Designing a minibinder for a Nitrospinaceae PAS domain protein

The target is a PAS domain-containing protein from the bacterial family Nitrospinaceae. The binding site spans several of its strands, the adjoining loops and the start of a helix.

Target sequence: MIGPLIPNDTPKSPTPAIPTNASTNVIYADKDLNIQYMNPACEKTLKTLEQYLPVKVDEILGKSIDIFHQNPAHQRKILADHRNLPHQVITQLGPKKIYILVSVIYDNKQDYLGLRLSWSVVTEK

Starting binder, 66 residues: QSADEVDLNVDFSKLSGSEKLRKLARAMYFADRDPRFRRRFIREMRKNDDPLLAAAAEYHAALEAQ

The predicted pose of the binder on its target:
């Protein structure tokens, strides 16, 4: 039995834009929503789904997060207003359902640096 | 390709937002893959009073523990 798509976790400390758990799939996007970082868990998971991606995994850095969304204009509209964040997105990648949590990355001056996308594969039989 | 080309002594306080994120992301990339660089990265990022850099250090410290 597959559990809920949205975790029941208490929000982590409001401070970290950086993940606190190395097993989580993570992408960081800059202010232009171009991908600057993927952790090894993310790269490994995406390699197993590479045939369903519009680009190869080793070509993802530098690309827009739009490559992962069926309706990019809608997602960009939501993400442009930081009052909507953190924001949950459920989407499909090949045979897999993907849960994504999007949050803002701030620095010590409270300057907006970009977005953190924490994501996982959720599959129902 | 080379972790040695990543300058961890850069003054992150002087970087703009996009440049700051980009340089941090590059350092994290090598810290993910090179244990010697990772230990150095953790040490240098912990010296900062920036919560973003401290969080990056603790993430990679947790990666070491696993």
């Amino acid at each position: 039995m597959i559990g809920p798509l949205i975790p029941n976790d208490t929000p982590k400390s409001p401070t970290p834009a950086i993940p606190t758990n190395a097993s989580t799939n993570v992408i960081y996007a800059d202010k232009d929503l171009n991908i600057q970082y993927m952790n090894p868990a993310c790269e490994k998971t995406l390699k197993t789904l590479e045939q369903y991606l519009p680009v190869k995994v080793d070509e993802i850095l530098g690309k827009s997060i739009d490559i992962f969304h069926q309706n990019p204009a809608h997602q960009r509209k939501i993400l442009a207003d930081h009052r909507n964040l953190p924001h949950q997105v459920i989407t499909q990648l090949g045979p897999k359902k993907i849960y994504i949590l999007v949050s803002v990355i701030y620095d010590n001056k409270q300057d907006y640096l970009g977005l953190r996308l924490s994501w996982s594969v959720v599959t129902e039989k | 390709q080379s972790a040695d080309e990543v300058d961890l002594n850069v003054d992150f306080s002087k970087l703009s937002g996009s440049e700051k994120l980009r340089k941090l992301a590059r350092a994290m990339y090598f810290a993910d893959r090179d244990p010697r660089f990772r230990r150095r990265f953790i040490r240098e990022m912990r010296k900062n009073d920036d919560p973003l850099l401290a969080a990056a250090a603790e993430y990679h410290a947790a990666l070491e523990a696993q």

The binder's first helix lies across target Tyr28, Gln36 and Tyr37, reaching Pro40 and Glu43 at one end and Asp107 and Leu113 at the other. Its third helix runs from target Ile105 to the loop spanning Ile18 to Ala22.

All structures and binding effects here are model predictions, and experiments might show something different. Each trial makes substitutions in the working design, meaning the best binder so far, and is compared with it.

Trial 1. Gln66 to Met scores about level with the working design. The binder's last residue goes from grazing target Ala22 to resting against it. A hydrophobic contact on a chain end, which is probably mobile, seems to be worth little, and Gln66 stays.

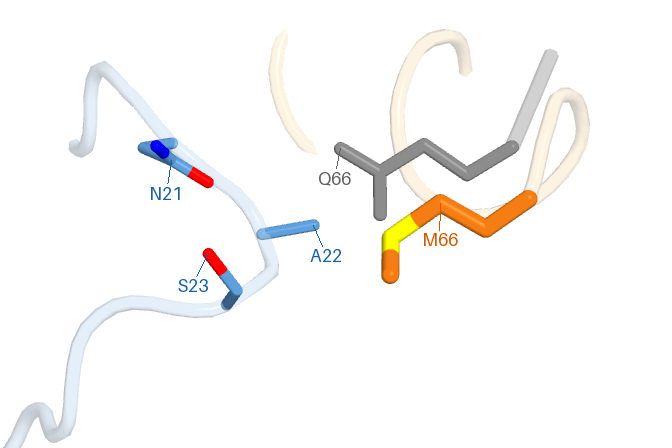
Gln66 to Met near target Asn21, Ala22 and Ser23, with the old side chain in gray, the new one in orange and target residues in blue. Throughout, dashed lines are the polar contacts of just the one model drawn; some don't hold up in repeat predictions, and the text doesn't count them.

Trial 2. With Asp32 changed to Asn, the modelled interface deteriorates sharply. Asp32, in the first helix, hydrogen-bonds to target Tyr37 and lies against both that residue and Pro40. Asn is nearly the same shape but neutral, and the model can no longer place the binder reliably. This suggests that the carboxylate itself matters.

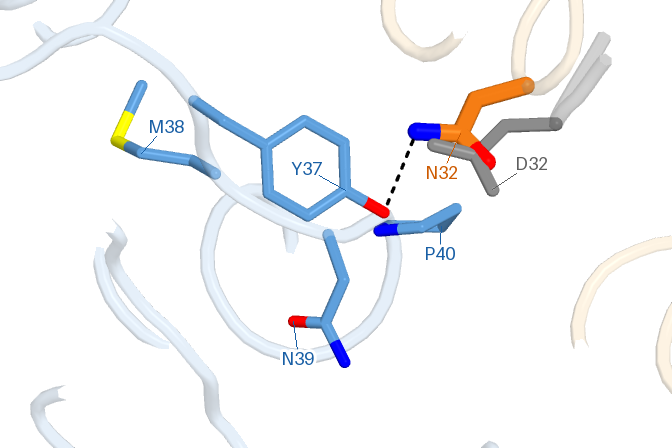
Asp32 to Asn beside target Tyr37, Met38, Asn39 and Pro40.

Trial 3. Leu63 to Val is expected to give a stronger binder. Leu63, late in the third helix, sits against target Ala22, while the shorter Val only brushes it. Less contact is not an obvious route to a gain, though a smaller side chain may let the helix settle more comfortably by the target loop. Val63 joins the working design.

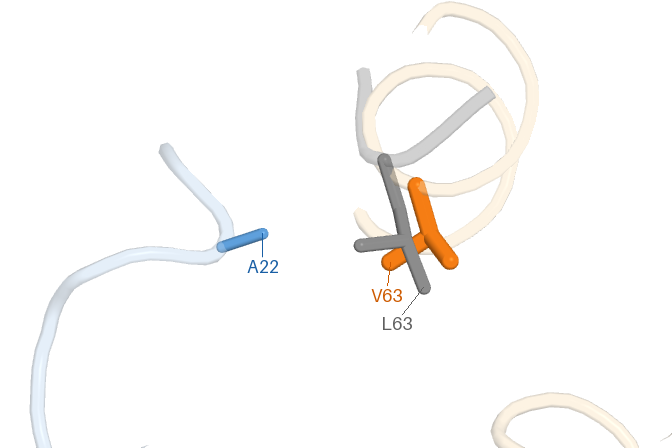
Leu63 to Val next to target Ala22.

Trial 4. Arg33 to Met is computed to be unfavorable. Arg33, in the first helix, forms a salt bridge with target Glu43, whereas the uncharged Met finds no lasting partner. Binder Leu21 picks up a contact with target Tyr28, but that apparently does not repay the lost charge pair.

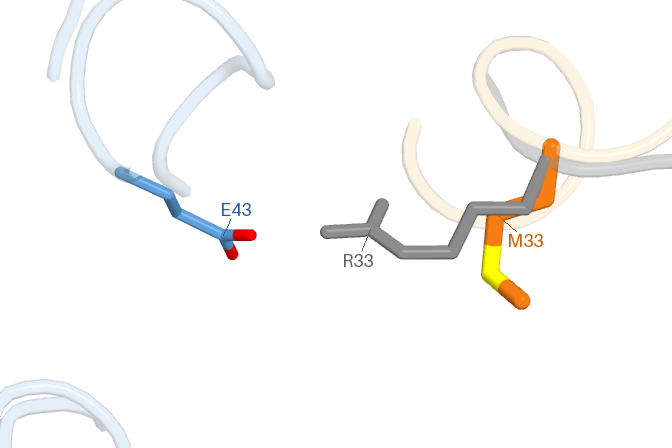
Arg33 to Met opposite target Glu43.

Trial 5. Tyr29 to Leu leaves the modelled interface about as good as before. This first-helix Tyr only skims target Tyr37, while Leu nestles against target Tyr37 and Leu61. The added hydrophobic contact brings no clear benefit, so Tyr29 remains.

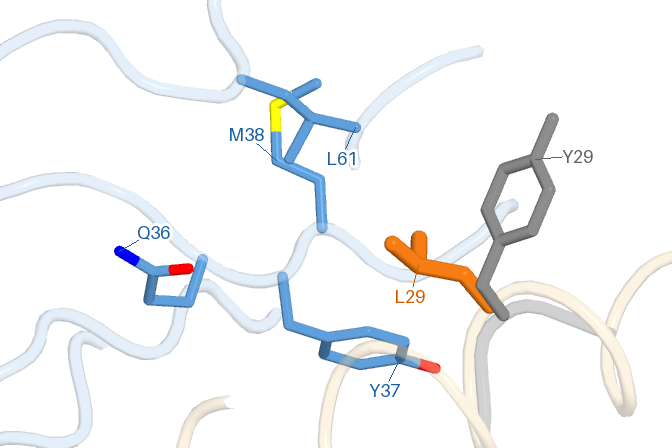
Tyr29 to Leu near target Gln36, Tyr37, Met38 and Leu61.

Trial 6. Ala55 to Leu together with Ala56 to Val scores far above the working design. Both third-helix alanines touch target Ile18. Leu55 keeps that contact and extends to target Thr20, while Val56 just reaches target Tyr28.

Binder Glu58 and Tyr59 now meet Thr20 too, and Ser13 gains a backbone hydrogen bond to target Asn108. Binder Leu21 loses target Leu113, and Tyr59 loses Ile18. A snugger fit along the target loop is a plausible cause of the gain, though this trial cannot divide the credit. Both substitutions are carried forward.

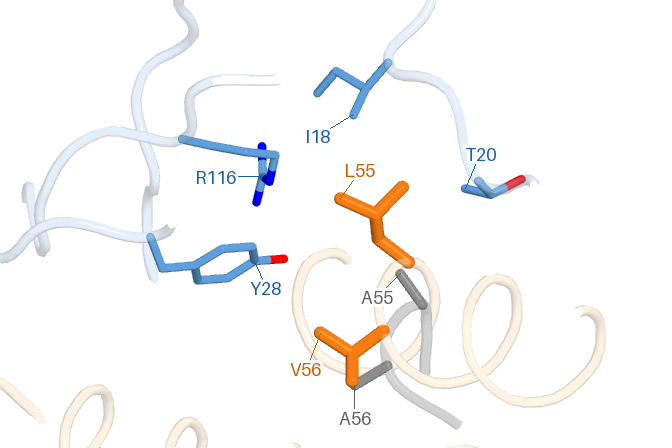
Ala55 to Leu and Ala56 to Val with target Ile18, Thr20, Tyr28 and Arg116.

Trial 7. Returning Leu55 to Ala, with Val56 still present, is expected to make a much weaker binder. In place of Leu's contacts with target Ile18 and Thr20, Ala manages only a faint touch on target Ala17. Binder Glu58 also loses Thr20, Tyr59 stops leaning on target Asn39, and the backbone bond from Ser13 to target Asn108 disappears. Val56 alone cannot sustain the gain, so Leu55 appears to be what seats the helix against this loop.

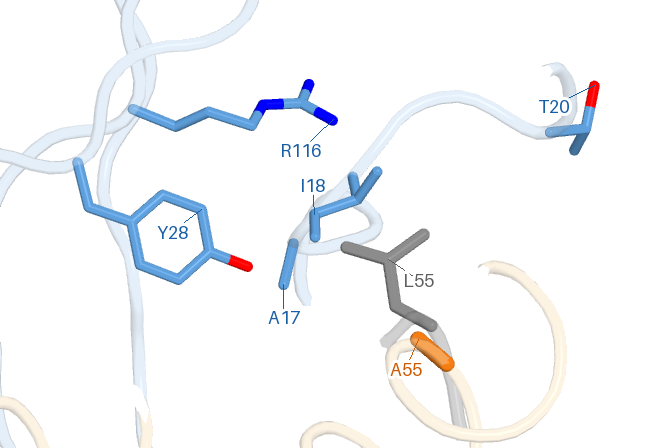
Leu55 to Ala with target Ala17, Ile18, Thr20, Tyr28 and Arg116.

Trial 8. Asp4 to Glu is computed to be roughly neutral. The position lies in the binder's opening loop, and neither acid makes a stable contact with the target. The working design keeps Asp4.

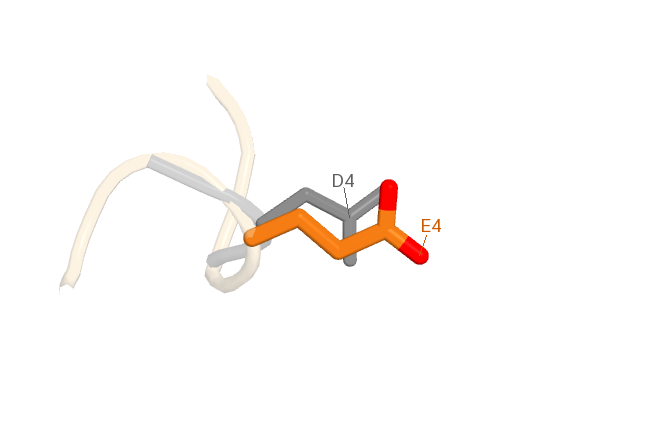
Asp4 to Glu, with no target residue close enough to draw.

Trial 9. Asp32 to Leu scores far below the working design. Leu could in principle lie against target Tyr37 and Pro40, but its side chain cannot hydrogen-bond, and the binder's position becomes uncertain. Hydrophobic contact seems a poor replacement for the carboxylate.

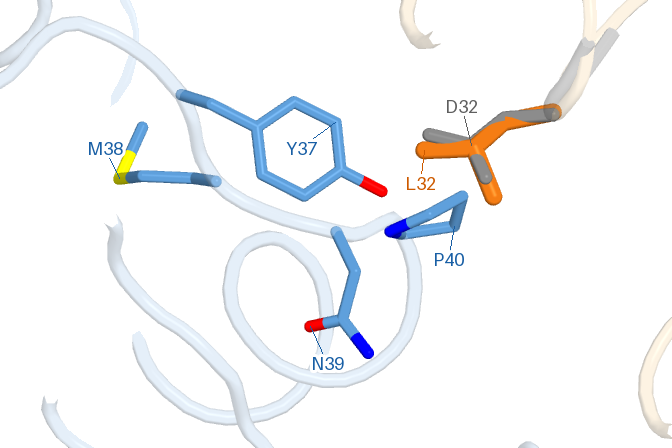
Asp32 to Leu, laid onto the earlier design's pose, beside target Tyr37, Met38, Asn39 and Pro40.

Trial 10. When Tyr29 becomes Met and Asp32 becomes Trp, the modelled interface deteriorates badly. No dependable binding arrangement emerges. Tyr29 had little contact to lose and tolerated Leu, so suspicion falls on replacing Asp32 and its bond to target Tyr37 with a bulky ring. Neither substitution is tested alone, however.

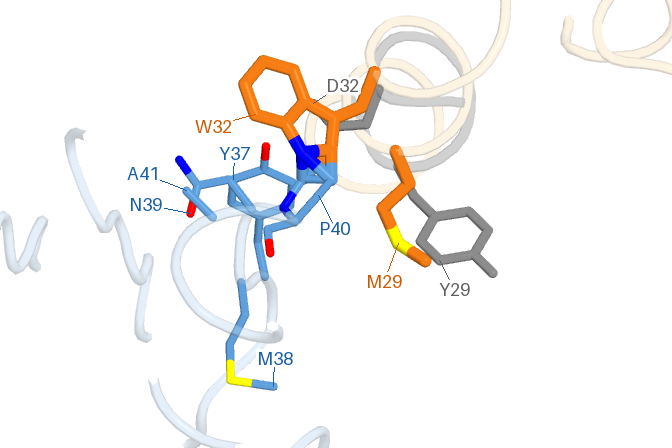
Asp32 to Trp and Tyr29 to Met near target Tyr37, Met38, Asn39, Pro40 and Ala41.

Trial 11. Leu52 to His plus Tyr59 to Ala is computed to be strongly unfavorable. In the third helix, Leu52 rests on target Ile105, and Tyr59 covers target Thr20, Asn21, Ala22 and Asn39, hydrogen-bonding to the last. The variant makes one position more polar and strips the ring from the other, and the model cannot dock it with any certainty. Either change could be responsible.

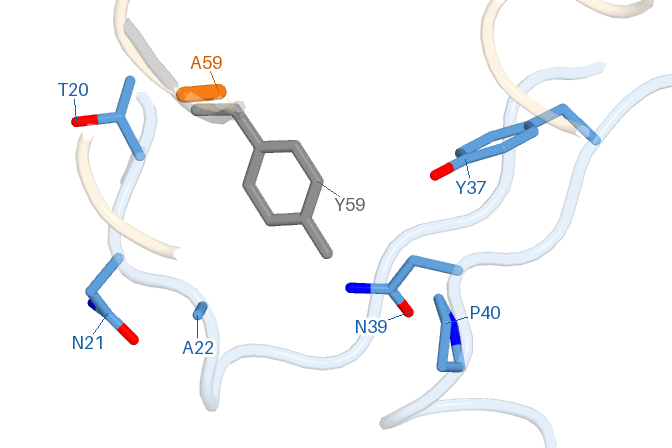
Tyr59 to Ala, laid onto the earlier design's pose, with target Thr20, Asn21, Ala22, Tyr37, Asn39 and Pro40.

Trial 12. Val63 to Ile scores below the working design. The extra carbon restores fuller contact with target Ala22, but binder Leu55 and Glu58 lose target Thr20, and Tyr59 loses target Asn21. Both Ile and Leu touch Ala22 more than Val does, and both fare worse. Bulk here may push the helix away from more useful contacts.

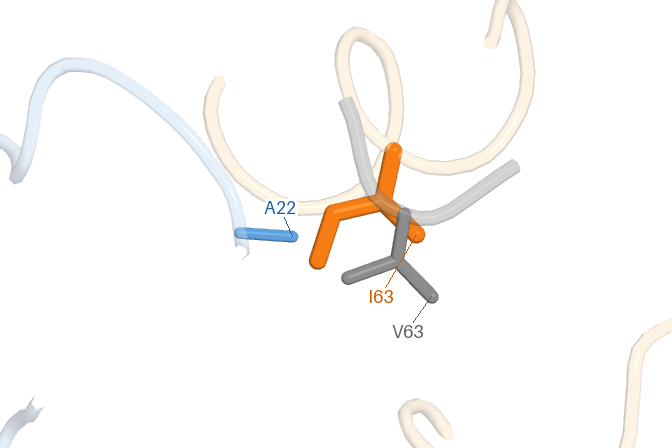
Val63 to Ile next to target Ala22.

Trial 13. Asp32 to Asn, now tried with Leu55, Val56 and Val63 in place, is again expected to give a far weaker binder. The model finds no trustworthy placement for it. The improved third helix apparently cannot make up for losing the carboxylate at target Tyr37.

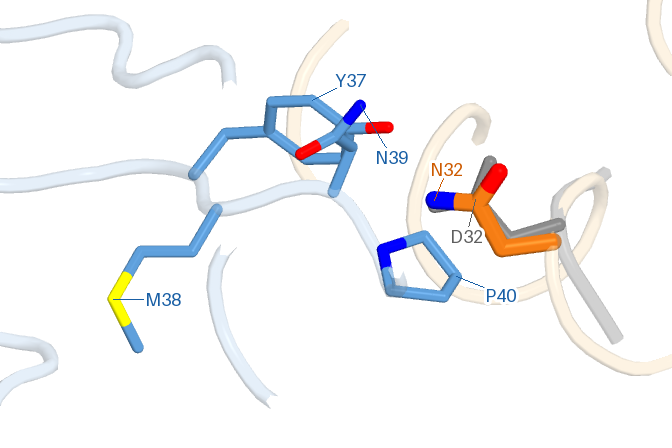
Asp32 to Asn, laid onto the earlier design's pose, beside target Tyr37, Met38, Asn39 and Pro40.

Trial 14. Asp32 to Arg with Arg33 to Tyr scores far lower than the working design. The pair replaces both the acid that bonds to target Tyr37 and the base that pairs with target Glu43, leaving the binding geometry unresolved. Their shares cannot be separated, but each position has already proved sensitive by itself.

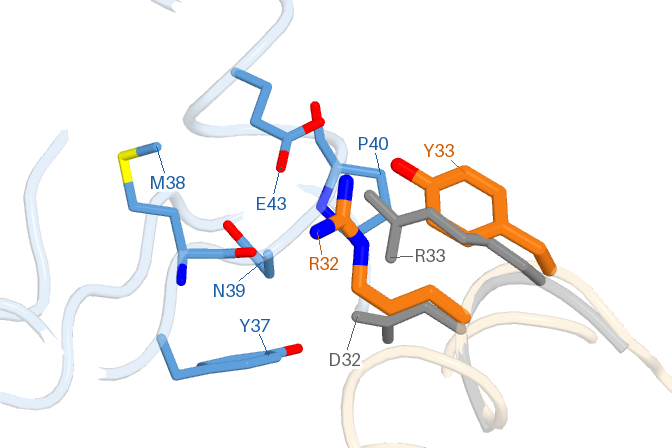
Asp32 to Arg and Arg33 to Tyr, laid onto the earlier design's pose, with target Tyr37, Met38, Asn39, Pro40 and Glu43.

Trial 15. Lys20 to Arg and Arg33 to Tyr are together computed to be highly unfavorable. Lys20, early in the first helix, lies along target Asp107 and Leu113 and hydrogen-bonds to target Asn108. Arg keeps the positive charge but retains only the Asp107 contact. Tyr33 meets target Pro40 instead of forming a salt bridge with Glu43. Both ends of the helix lose a polar interaction, and both may contribute to the drop.

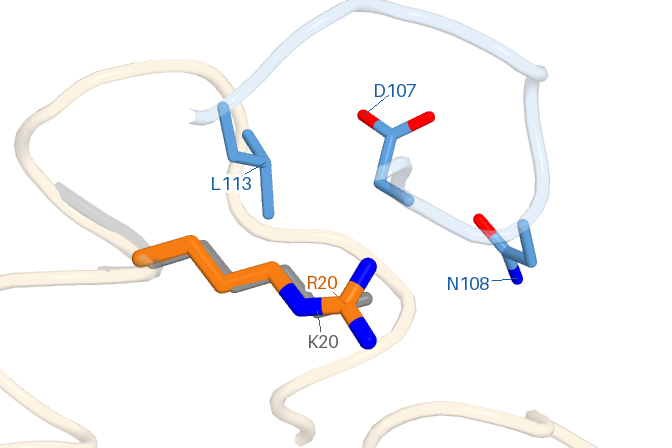
Lys20 to Arg near target Asp107, Asn108 and Leu113.

Trial 16. With Leu52 to Val and Tyr59 to Leu, the modelled interface deteriorates greatly. Val52 keeps target Ile105 and adds Leu113, while Leu59 trades all of the tyrosine's contacts, including the hydrogen bond to target Asn39, for one with target Val26.

Binder Pro51 gains target Asp107 and Asn108, and Val56 settles against target Tyr28. But Leu55 loses target Ile18 and Thr20, and Glu58 loses Thr20. The third helix seems to give up its hold on that loop, though neither substitution can be singled out.

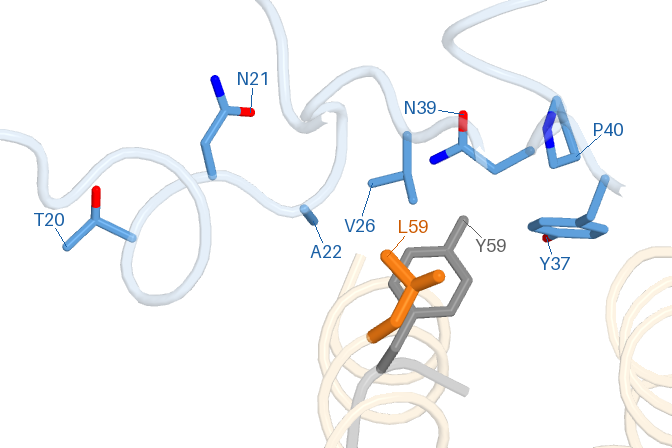
Tyr59 to Leu with target Thr20, Asn21, Ala22, Val26, Tyr37, Asn39 and Pro40.

Trial 17. Glu58 to Arg scores much the same as the working design. Both side chains reach from the third helix to lie against target Thr20. That neighbor is uncharged, which may explain why reversing the charge matters so little. Glu58 is retained.

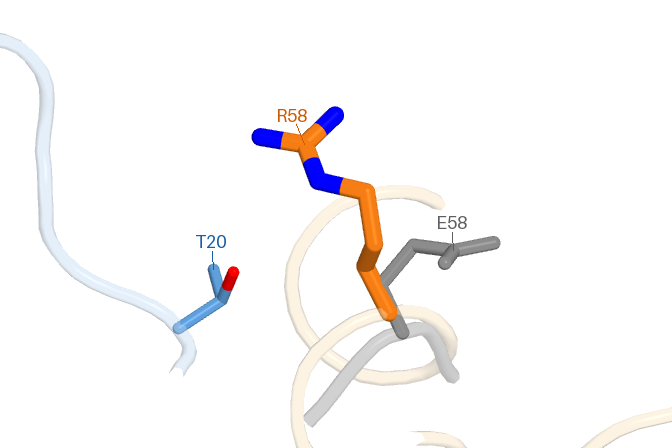
Glu58 to Arg beside target Thr20.

Trial 18. Leu52 to Trp is expected to produce a much weaker binder. The large ring keeps target Ile105 and adds Tyr28 and Leu113, and binder Leu21 also reaches Tyr28. However, Ser13 and Lys20 lose their hydrogen bonds to target Asn108, and Leu55 loses target Thr20. Trp probably takes up too much room and disturbs contacts on both sides.

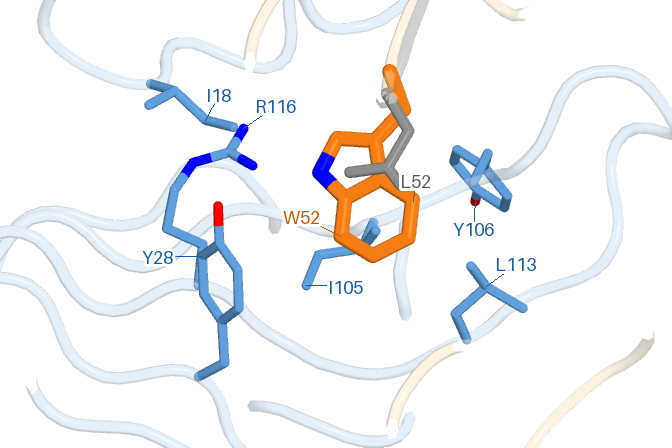
Leu52 to Trp among target Ile18, Tyr28, Ile105, Tyr106, Leu113 and Arg116.

The best design overall comes from trial 6 and carries Ala55 to Leu, Ala56 to Val and Leu63 to Val. It scores far above the starting binder, and its interface is predicted with confidence.

Final sequence: QSADEVDLNVDFSKLSGSEKLRKLARAMYFADRDPRFRRRFIREMRKNDDPLLALVAEYHAAVEAQ

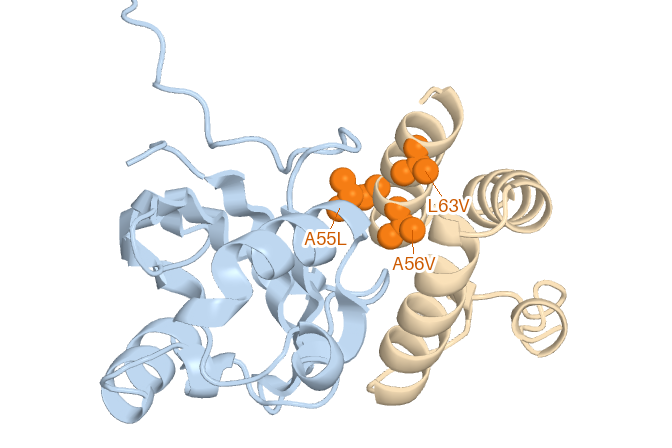
The final complex, with the target in pale blue, the binder in pale orange and the side chains that differ from the start as orange spheres.

What does this target want from a binder? In the first helix, the predictions favor Asp32 against target Tyr37 and Pro40, since every replacement tried, even Asn, leaves the binder without a reliable placement. They also favor the positive Arg33 opposite target Glu43. Lys20 looks worth keeping for its bond to target Asn108, although it is changed only as part of a pair. Binder Leu21, Ala25 and Met28 supply further contacts but go untested.

In the third helix, the predictions favor a Leu-sized hydrophobic side chain at 55, covering target Ile18 and Thr20, a moderate one such as Leu at 52, against target Ile105, and the compact Val at 63. Tyr59 offers both a broad ring and a hydrogen bond to target Asn39, though its importance is inferred only from paired substitutions. The separate worth of Val56 is unknown, and binder positions 4, 29, 58 and 66 tolerate the changes tried.

The models argue against removing the charges at 32 and 33, shrinking 55 to Ala, or adding bulk at 52 and 63. On this surface, a new contact tends to be a poor trade when it costs the binder its hold on target Thr20 or Asn108.